# Substitutions in a minibinder against a VapC ribonuclease

The target is a VapC toxin family PIN domain ribonuclease from a Candidatus Verstraetearchaeota archaeon.

Target sequence: MRRVVVDSSVIVKWAIPEDFSENAVKILRDMGLGVVSLYAPTLALSEVSNVLWKYVLKGFLTSDQAKKAIDLISSIDVSYVKEDWRQLEDALAIALDESISVYDALYVVLAKELNAELVTADEKLYQYAKKRVNAFFISSYR

Starting binder sequence: MSEVEEKLKEAIVEYIFEVYPELKEKGVTKEDLEKFVDFFWDVPIFVYLRGGKTPEEIEENIEELKKKLGEYVLALFLIWLRKR

Predicted starting complex, target first:
């Protein structure tokens, strides 16, 4: 069974229509079939919620629609991994070396520790992550 | 729910059984899938995929819509089954 780390850019697409929503659904089907196990750092929970909040503020969603999106996302069996200080130390080292945020580096650290693929719809994260782990932009997910 | 939306729901359920017939072998009924579709009907992605279309436009595009929505429902239903 393949291990796949996903970020908030992928997770949001399961409930909110965006570019590459069909690619994101393919990941869910693979999970449902037992082909992949999905992982994310617990940071992703806050990131997804913040995206939904922004969409409500911009008028793209009502508050009720954002609640329904969270209900759907929470029903999906992603393993949310709580970070520890050793992982954060590694993430800080990567962040300083690559000039990226610690938040982005944490996804790379998790993928490395799990021997997992990293799938993202964030081009910036993809460009940094592919140097260190088996990373794919979402359109290349197989 | 409009008559066209009920037709689309039925098409979605039929599509799922067509592409994944093992569900019937596992004892999944048409009613099970209909209840599941009803539960997620108002999630933003489902609303978006069928929204902005007149009843006539939905009917004209029903084959495309049933595939797109059917793949979402199937993916979610498989996840739900694994939890059980």
């Amino acid at each position: 069974m393949r291990r796949v780390v996903v970020d908030s850019s992928v997770i949001v697409k399961w409930a909110i229509p965006e570019d590459f929503s069909e690619n994101a659904v393919k990941i869910l089907r693979d999970m449902g079939l037992g082909v992949v196990s999905l992982y994310a750092p617990t940071l992703a929970l806050s990131e997804v919620s913040n995206v939904l909040w922004k969409y409500v503020l911009k008028g793209f969603l009502t508050s009720d629609q954002a609640k329904k999106a969270i209900d759907l996302i929470s029903s999906i069996d992603v393993s949310y991994v709580k970070e520890d200080w050793r992982q954060l130390e590694d993430a800080l080292a990567i962040a300083l070396d690559e000039s990226i945020s610690v938040y982005d580096a944490l996804y790379v650290v998790l993928a490395k520790e799990l021997n997992a693929e990293l799938v993202t719809a964030d081009e910036k994260l993809y460009q940094y992550a592919k140097k260190r782990v088996n990373a794919f932009f979402i359109s290349s997910y197989r | 729910m409009s008559e066209v939306e009920e037709k689309l729901k039925e098409a979605i359920v039929e599509y799922i059984f067509e592409v994944y017939p093992e569900l019937k072998e596992k004892g999944v009924t048409k009613e099970d899938l209909e209840k599941f579709v009803d539960f997620f009907w108002d999630v933003p992605i489902f609303v978006y995929l069928r929204g902005g279309k007149t009843p006539e436009e939905i009917e004209e595009n029903i084959e495309e819509l049933k595939k797109k929505l059917g793949e979402y429902v199937l993916a979610l239903f498989l996840i739900w089954l694994r939890k059980r």

All structures and binding effects described here are computational predictions, and none has been measured.

## Histidine in place of Leu76

Histidine in place of the binder's Leu76 is predicted to destabilize the complex relative to the starting design, our baseline. Leu76, in helix 5, rests against the target's Ile76, whereas the mutant cannot be placed reliably on the target. A polar ring probably suits this hydrophobic neighbour poorly.

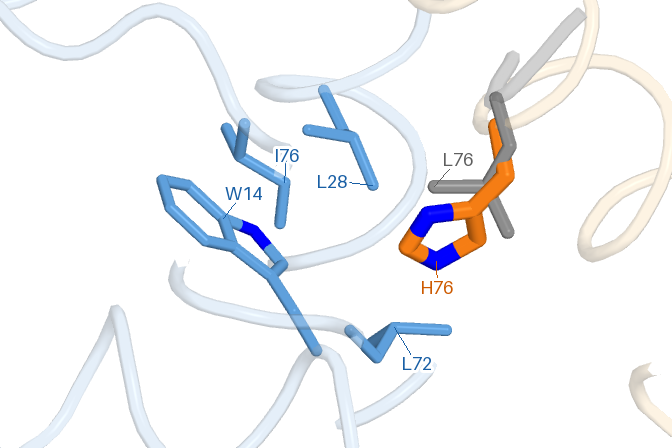
Leu76 to histidine near the target's Trp14, Leu28, Leu72 and Ile76, with the old side chain gray, the new one orange and target residues blue. Dashes in these pictures mark polar contacts in a single prediction; the text goes by what most predictions agree on, which may be fewer bonds.

## Threonine in place of Pro44

When threonine replaces the binder's Pro44, the modelled complex is weaker. Pro44, in helix 4, nestles against the target's Ile16, Leu61 and Gln65. The mutant's position is uncertain, but proline may matter both for its compact ring and for restraining the backbone.

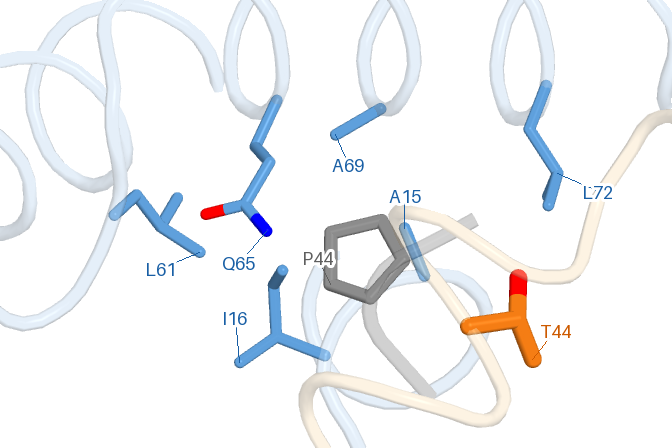
Pro44 to threonine near the target's Ile16, Leu61 and Gln65.

## Arginine in place of Glu71, aspartate in place of Lys83

Arginine at 71 and aspartate at 83, compared with the baseline, produce looser predicted binding. The binder's Glu71 forms a salt bridge with the target's Arg29, while its Lys83 hydrogen-bonds to the backbone of the target's Ser75 and lies against Asp77. No dependable arrangement emerges for the mutant. Each charge reversal could bring like charges together, so either may be responsible.

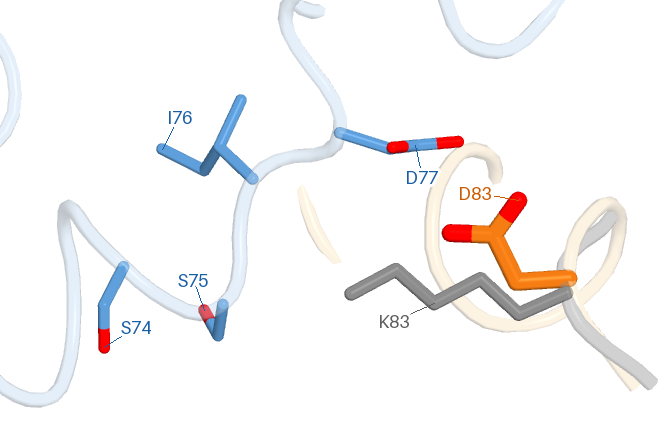
Lys83 to aspartate near the target's Ser75 and Asp77.

## Lysine in place of Leu76

Lysine in place of the binder's Leu76 destabilizes the computed complex. Leucine's contact with the target's Ile76 gives way to an ill-defined binding mode. Burying a charge among hydrophobic groups is costly, which plausibly explains the loss.

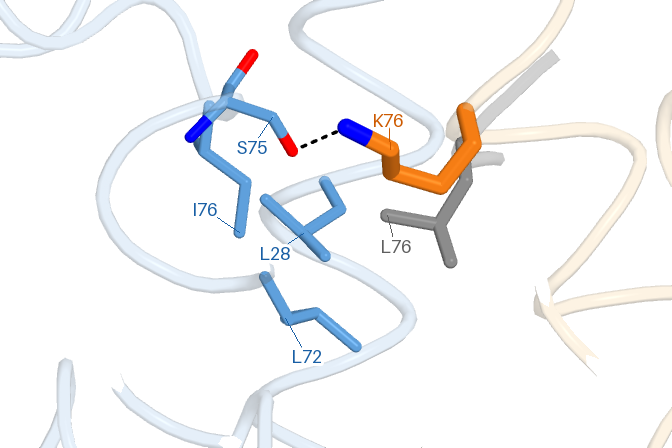
Leu76 to lysine near the target's Leu28, Leu72 and Ile76.

## Lysine in place of Glu71, phenylalanine in place of Leu78

When lysine at 71 and phenylalanine at 78 are introduced, the predicted complex is weaker, and its geometry is uncertain. Lysine cannot reproduce Glu71's pairing with the target's Arg29. The binder's Leu78 covers the target's Gly32 and Leu33, where an aromatic ring may fit less well. The two effects cannot be separated.

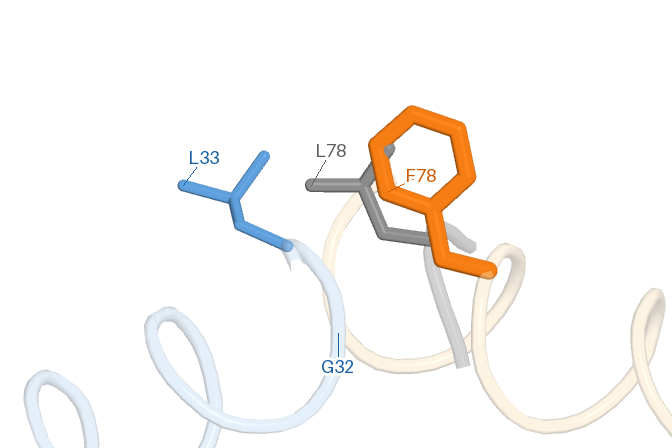
Leu78 to phenylalanine beside the target's Gly32 and Leu33.

## Asparagine in place of Glu71, valine in place of Leu76

Asparagine at 71 with valine at 76 produces looser predicted binding than the baseline, without a trustworthy structure. Asparagine lacks the charge that attracts the target's Arg29, and valine may be too short to reach the target's Ile76. Either could account for the result.

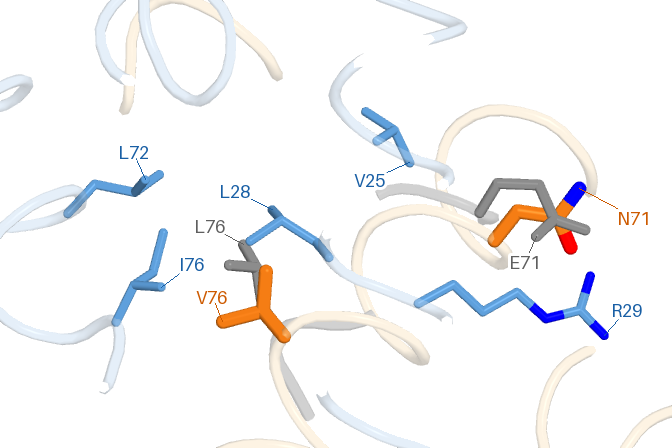
Leu76 to valine and Glu71 to asparagine near the target's Arg29 and Ile76.

## Valine in place of Pro44

Valine in place of the binder's Pro44 is expected to destabilize the complex, and leaves the binder's placement unresolved. Valine is nonpolar yet loses as threonine does, suggesting that the target's Ile16, Leu61 and Gln65 call for proline's shape or rigidity as well as its hydrophobicity.

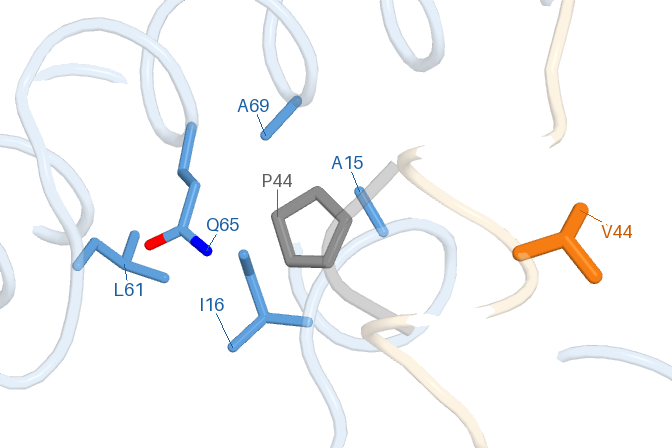
Pro44 to valine, laid onto the earlier design's pose, near the target's Ile16, Leu61 and Gln65.

## Tryptophan in place of Arg82

When tryptophan replaces the binder's Arg82, the modelled complex is weaker. Arg82, in helix 5, hydrogen-bonds to the backbone of the target's Met31 and touches Gly32. The mutant has no reliable placement; a rigid indole probably cannot imitate arginine's long, flexible reach.

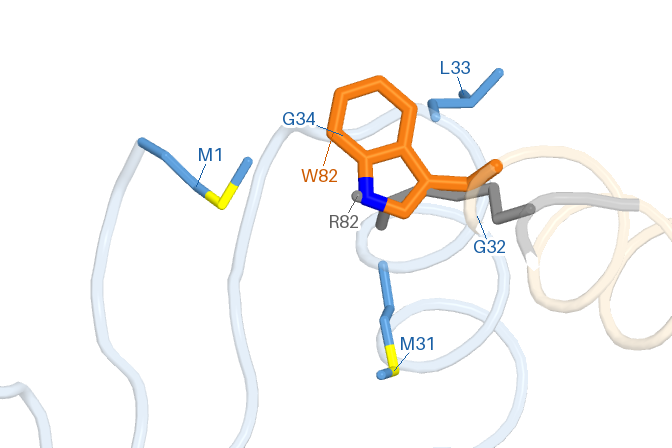
Arg82 to tryptophan near the target's Met31, Gly32 and Gly34.

## Isoleucine in place of Leu78

Isoleucine at 78 in the binder produces looser predicted binding than the baseline, again with uncertain geometry. It is as large as leucine but branches nearer the backbone and favors helices less. Lying flat over the target's Gly32 and Leu33 may therefore depend on leucine's particular shape.

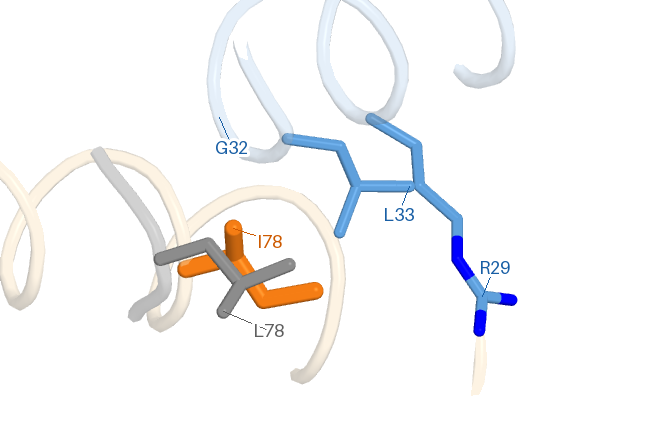
Leu78 to isoleucine near the target's Arg29, Gly32 and Leu33.

## Tyrosine in place of Leu74, phenylalanine in place of Leu76

Tyrosine at 74 and phenylalanine at 76 together destabilize the predicted complex. The binder's Leu74 only grazes the target's Arg29, while tyrosine leans on it. Phenylalanine keeps the target's Ile76 and adds Trp14, Leu28 and Leu72.

Elsewhere, however, the binder's Tyr20, Val43 and Ile79 lose the target's Leu33, Leu72 and Leu28, respectively. The added bulk may shift the binder, so local gains need not improve the whole interface.

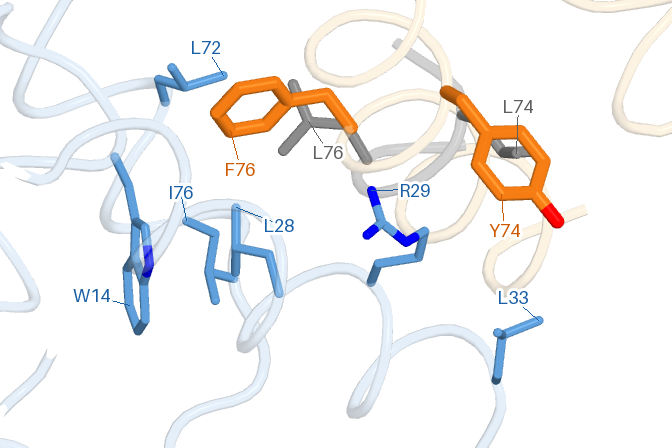
Leu76 to phenylalanine and Leu74 to tyrosine near the target's Trp14, Leu28, Arg29 and Ile76.

## Lysine in place of Leu74, glycine in place of Ala75

When lysine at 74 and glycine at 75 are introduced, the computed complex is weaker and poorly defined. The binder's Ala75 fits against the target's Leu28 and Arg29. Glycine removes that methyl group and tends to loosen helices, while lysine puts a positive charge near Arg29. Both may contribute.

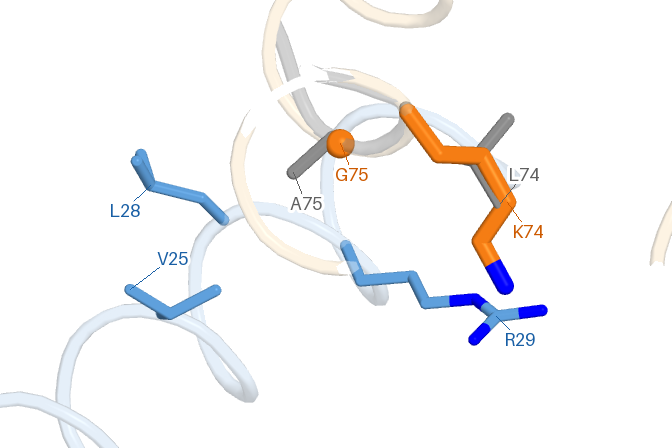
Ala75 to glycine and Leu74 to lysine, laid onto the earlier design's pose, near the target's Val25, Leu28 and Arg29.

## Histidine in place of Lys83

Histidine at 83 in the binder produces looser predicted binding than the baseline. It stays against the target's Asp77 and hydrogen-bonds to it, but lysine's bond to the backbone of the target's Ser75 disappears. Lysine's reach and positive charge seem to be worth more than the new bond.

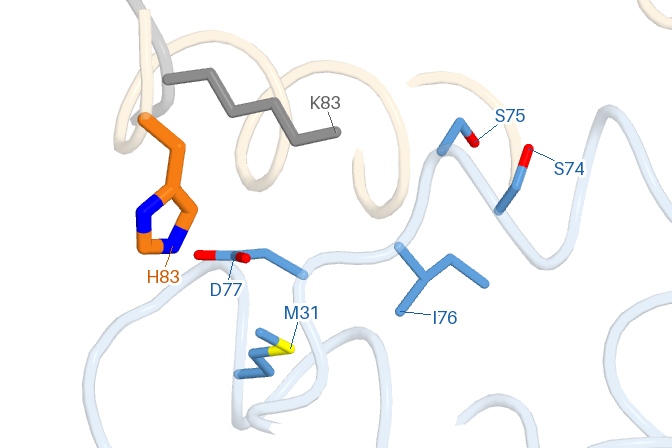
Lys83 to histidine near the target's Ser75 and Asp77.

## Histidine in place of Tyr72

Histidine in place of the binder's Tyr72 is predicted to stabilize the complex greatly, and this mutant becomes the baseline. Both rings, carried on helix 5, sit against the target's Trp14 and Val25, but histidine also hydrogen-bonds to the Trp14 backbone. The smaller ring probably positions a donor well while preserving the packing.

Elsewhere, the binder's Val43 gains contact with the target's Lys68, and its Lys83 forms a salt bridge with the target's Asp77.

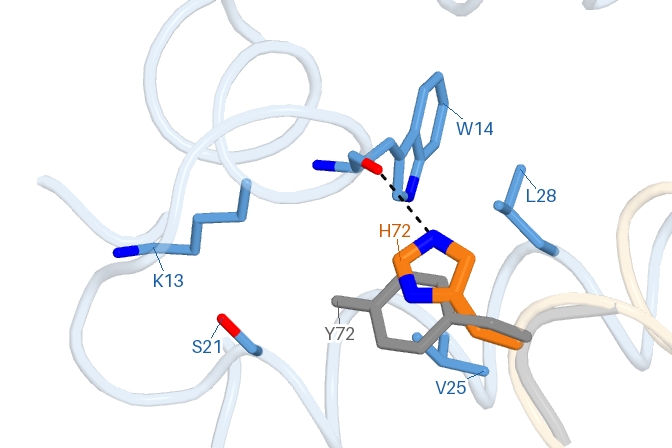
Tyr72 to histidine near the target's Trp14 and Val25.

## Alanine in place of Leu69, valine in place of Ile79

When alanine at 69 and valine at 79 are introduced, the predicted complex is tighter, and both join His72 in the baseline. Neither leucine nor alanine at the binder's position 69 makes lasting contact with the target. Valine keeps Ile79's partners, the target's Leu28 and Met31, and adds Gly32 and Ile76.

The binder's Leu76 also reaches the target's Leu28, although the Lys83 salt bridge is lost. Smaller side chains may let helix 5 settle closer, but neither substitution is tested alone.

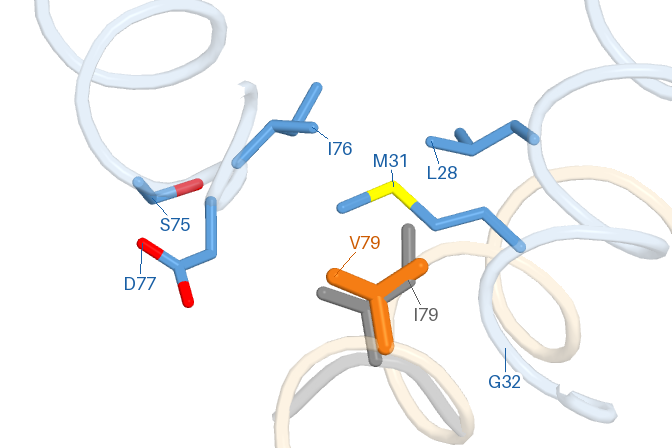
Ile79 to valine near the target's Leu28, Met31, Gly32 and Ile76.

## Valine in place of Pro44, histidine in place of Leu76

Valine at 44 with histidine at 76 produces looser predicted binding than the new baseline. Valine abandons proline's site on the target's Ile16, Leu61, Gln65 and Ala69 for Ala15 and Pro17. Histidine keeps the target's Leu28 and Ile76, loses Leu72, and contacts Trp14, hydrogen-bonding to its backbone.

The binder's Asp42 gains polar links to the target's Gln65 and Lys68, but its Ile45 loses a backbone hydrogen bond to the target's Ala15. The new polar contacts apparently cannot repay the disruption.

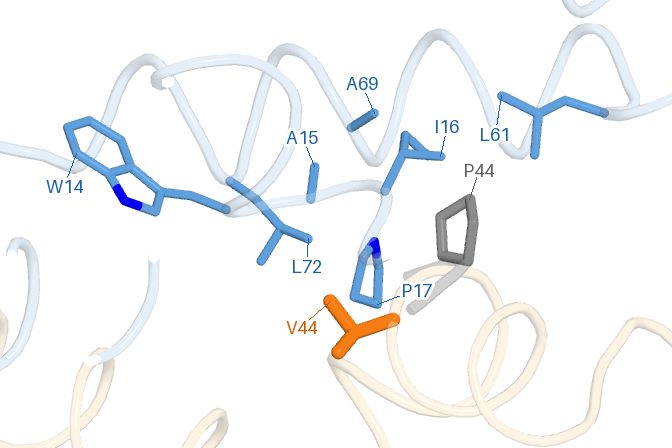
Pro44 to valine near the target's Ala15, Ile16, Pro17 and Leu61.

## Alanine in place of Pro44, lysine in place of Arg82

Alanine at 44 and lysine at 82 together greatly destabilize the predicted complex. Alanine leaves proline's site and only brushes the target's Trp14, Ala15, Pro17 and Leu72. Lysine keeps the target's Gly32 but loses arginine's contact with Gly34.

The binder's Ile45 loses both its packing and its backbone bond with the target's Ala15, and gains such as a salt bridge from Asp42 to the target's Lys68 do not compensate. The start of helix 4 probably slips without proline, though lysine may share the blame.

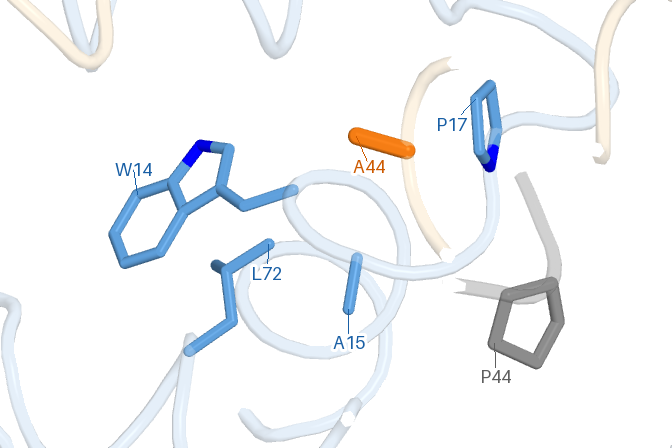
Pro44 to alanine, with the old binder laid onto the new pose, near the target's Trp14, Ala15, Pro17 and Leu72.

## The final design

The best design carries Ala69, His72 and Val79. It is predicted to bind far better than the starting design, with a confidently modelled interface.

Final binder sequence: MSEVEEKLKEAIVEYIFEVYPELKEKGVTKEDLEKFVDFFWDVPIFVYLRGGKTPEEIEENIEELKKKAGEHVLALFLVWLRKR

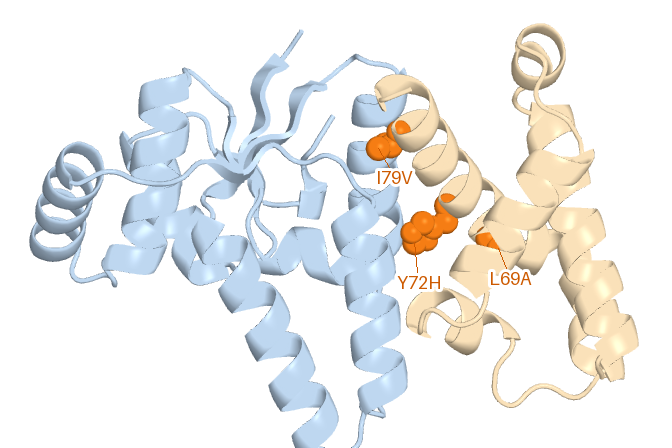
The final complex, with the target pale blue, the binder pale orange and side chains that differ from the start as orange spheres.

## What this target wants from a binder

In helix 4, the predictions favor proline at 44, against the target's Ile16, Leu61, Gln65 and Ala69. Both modelled complexes lacking it also lose the backbone bond between the binder's Ile45 and the target's Ala15.

In helix 5, the clearest gain comes from histidine at 72, bonded to the target's Trp14 backbone. Along the target's Leu28 to Leu33, the predictions favor aliphatic side chains of modest size: leucine at 76 and 78, alanine at 75, and valine at 79, the latter tested alongside alanine at 69. Long, basic Arg82 and Lys83 are favored at the helix's end. Glu71 appears worth keeping opposite the target's Arg29, although it is never changed alone.

The predictions discourage replacing Pro44, putting polar or charged groups at 76, altering leucine's shape at 78, and adding aromatic bulk along helix 5. They also warn against buying a new contact at the expense of the existing fit.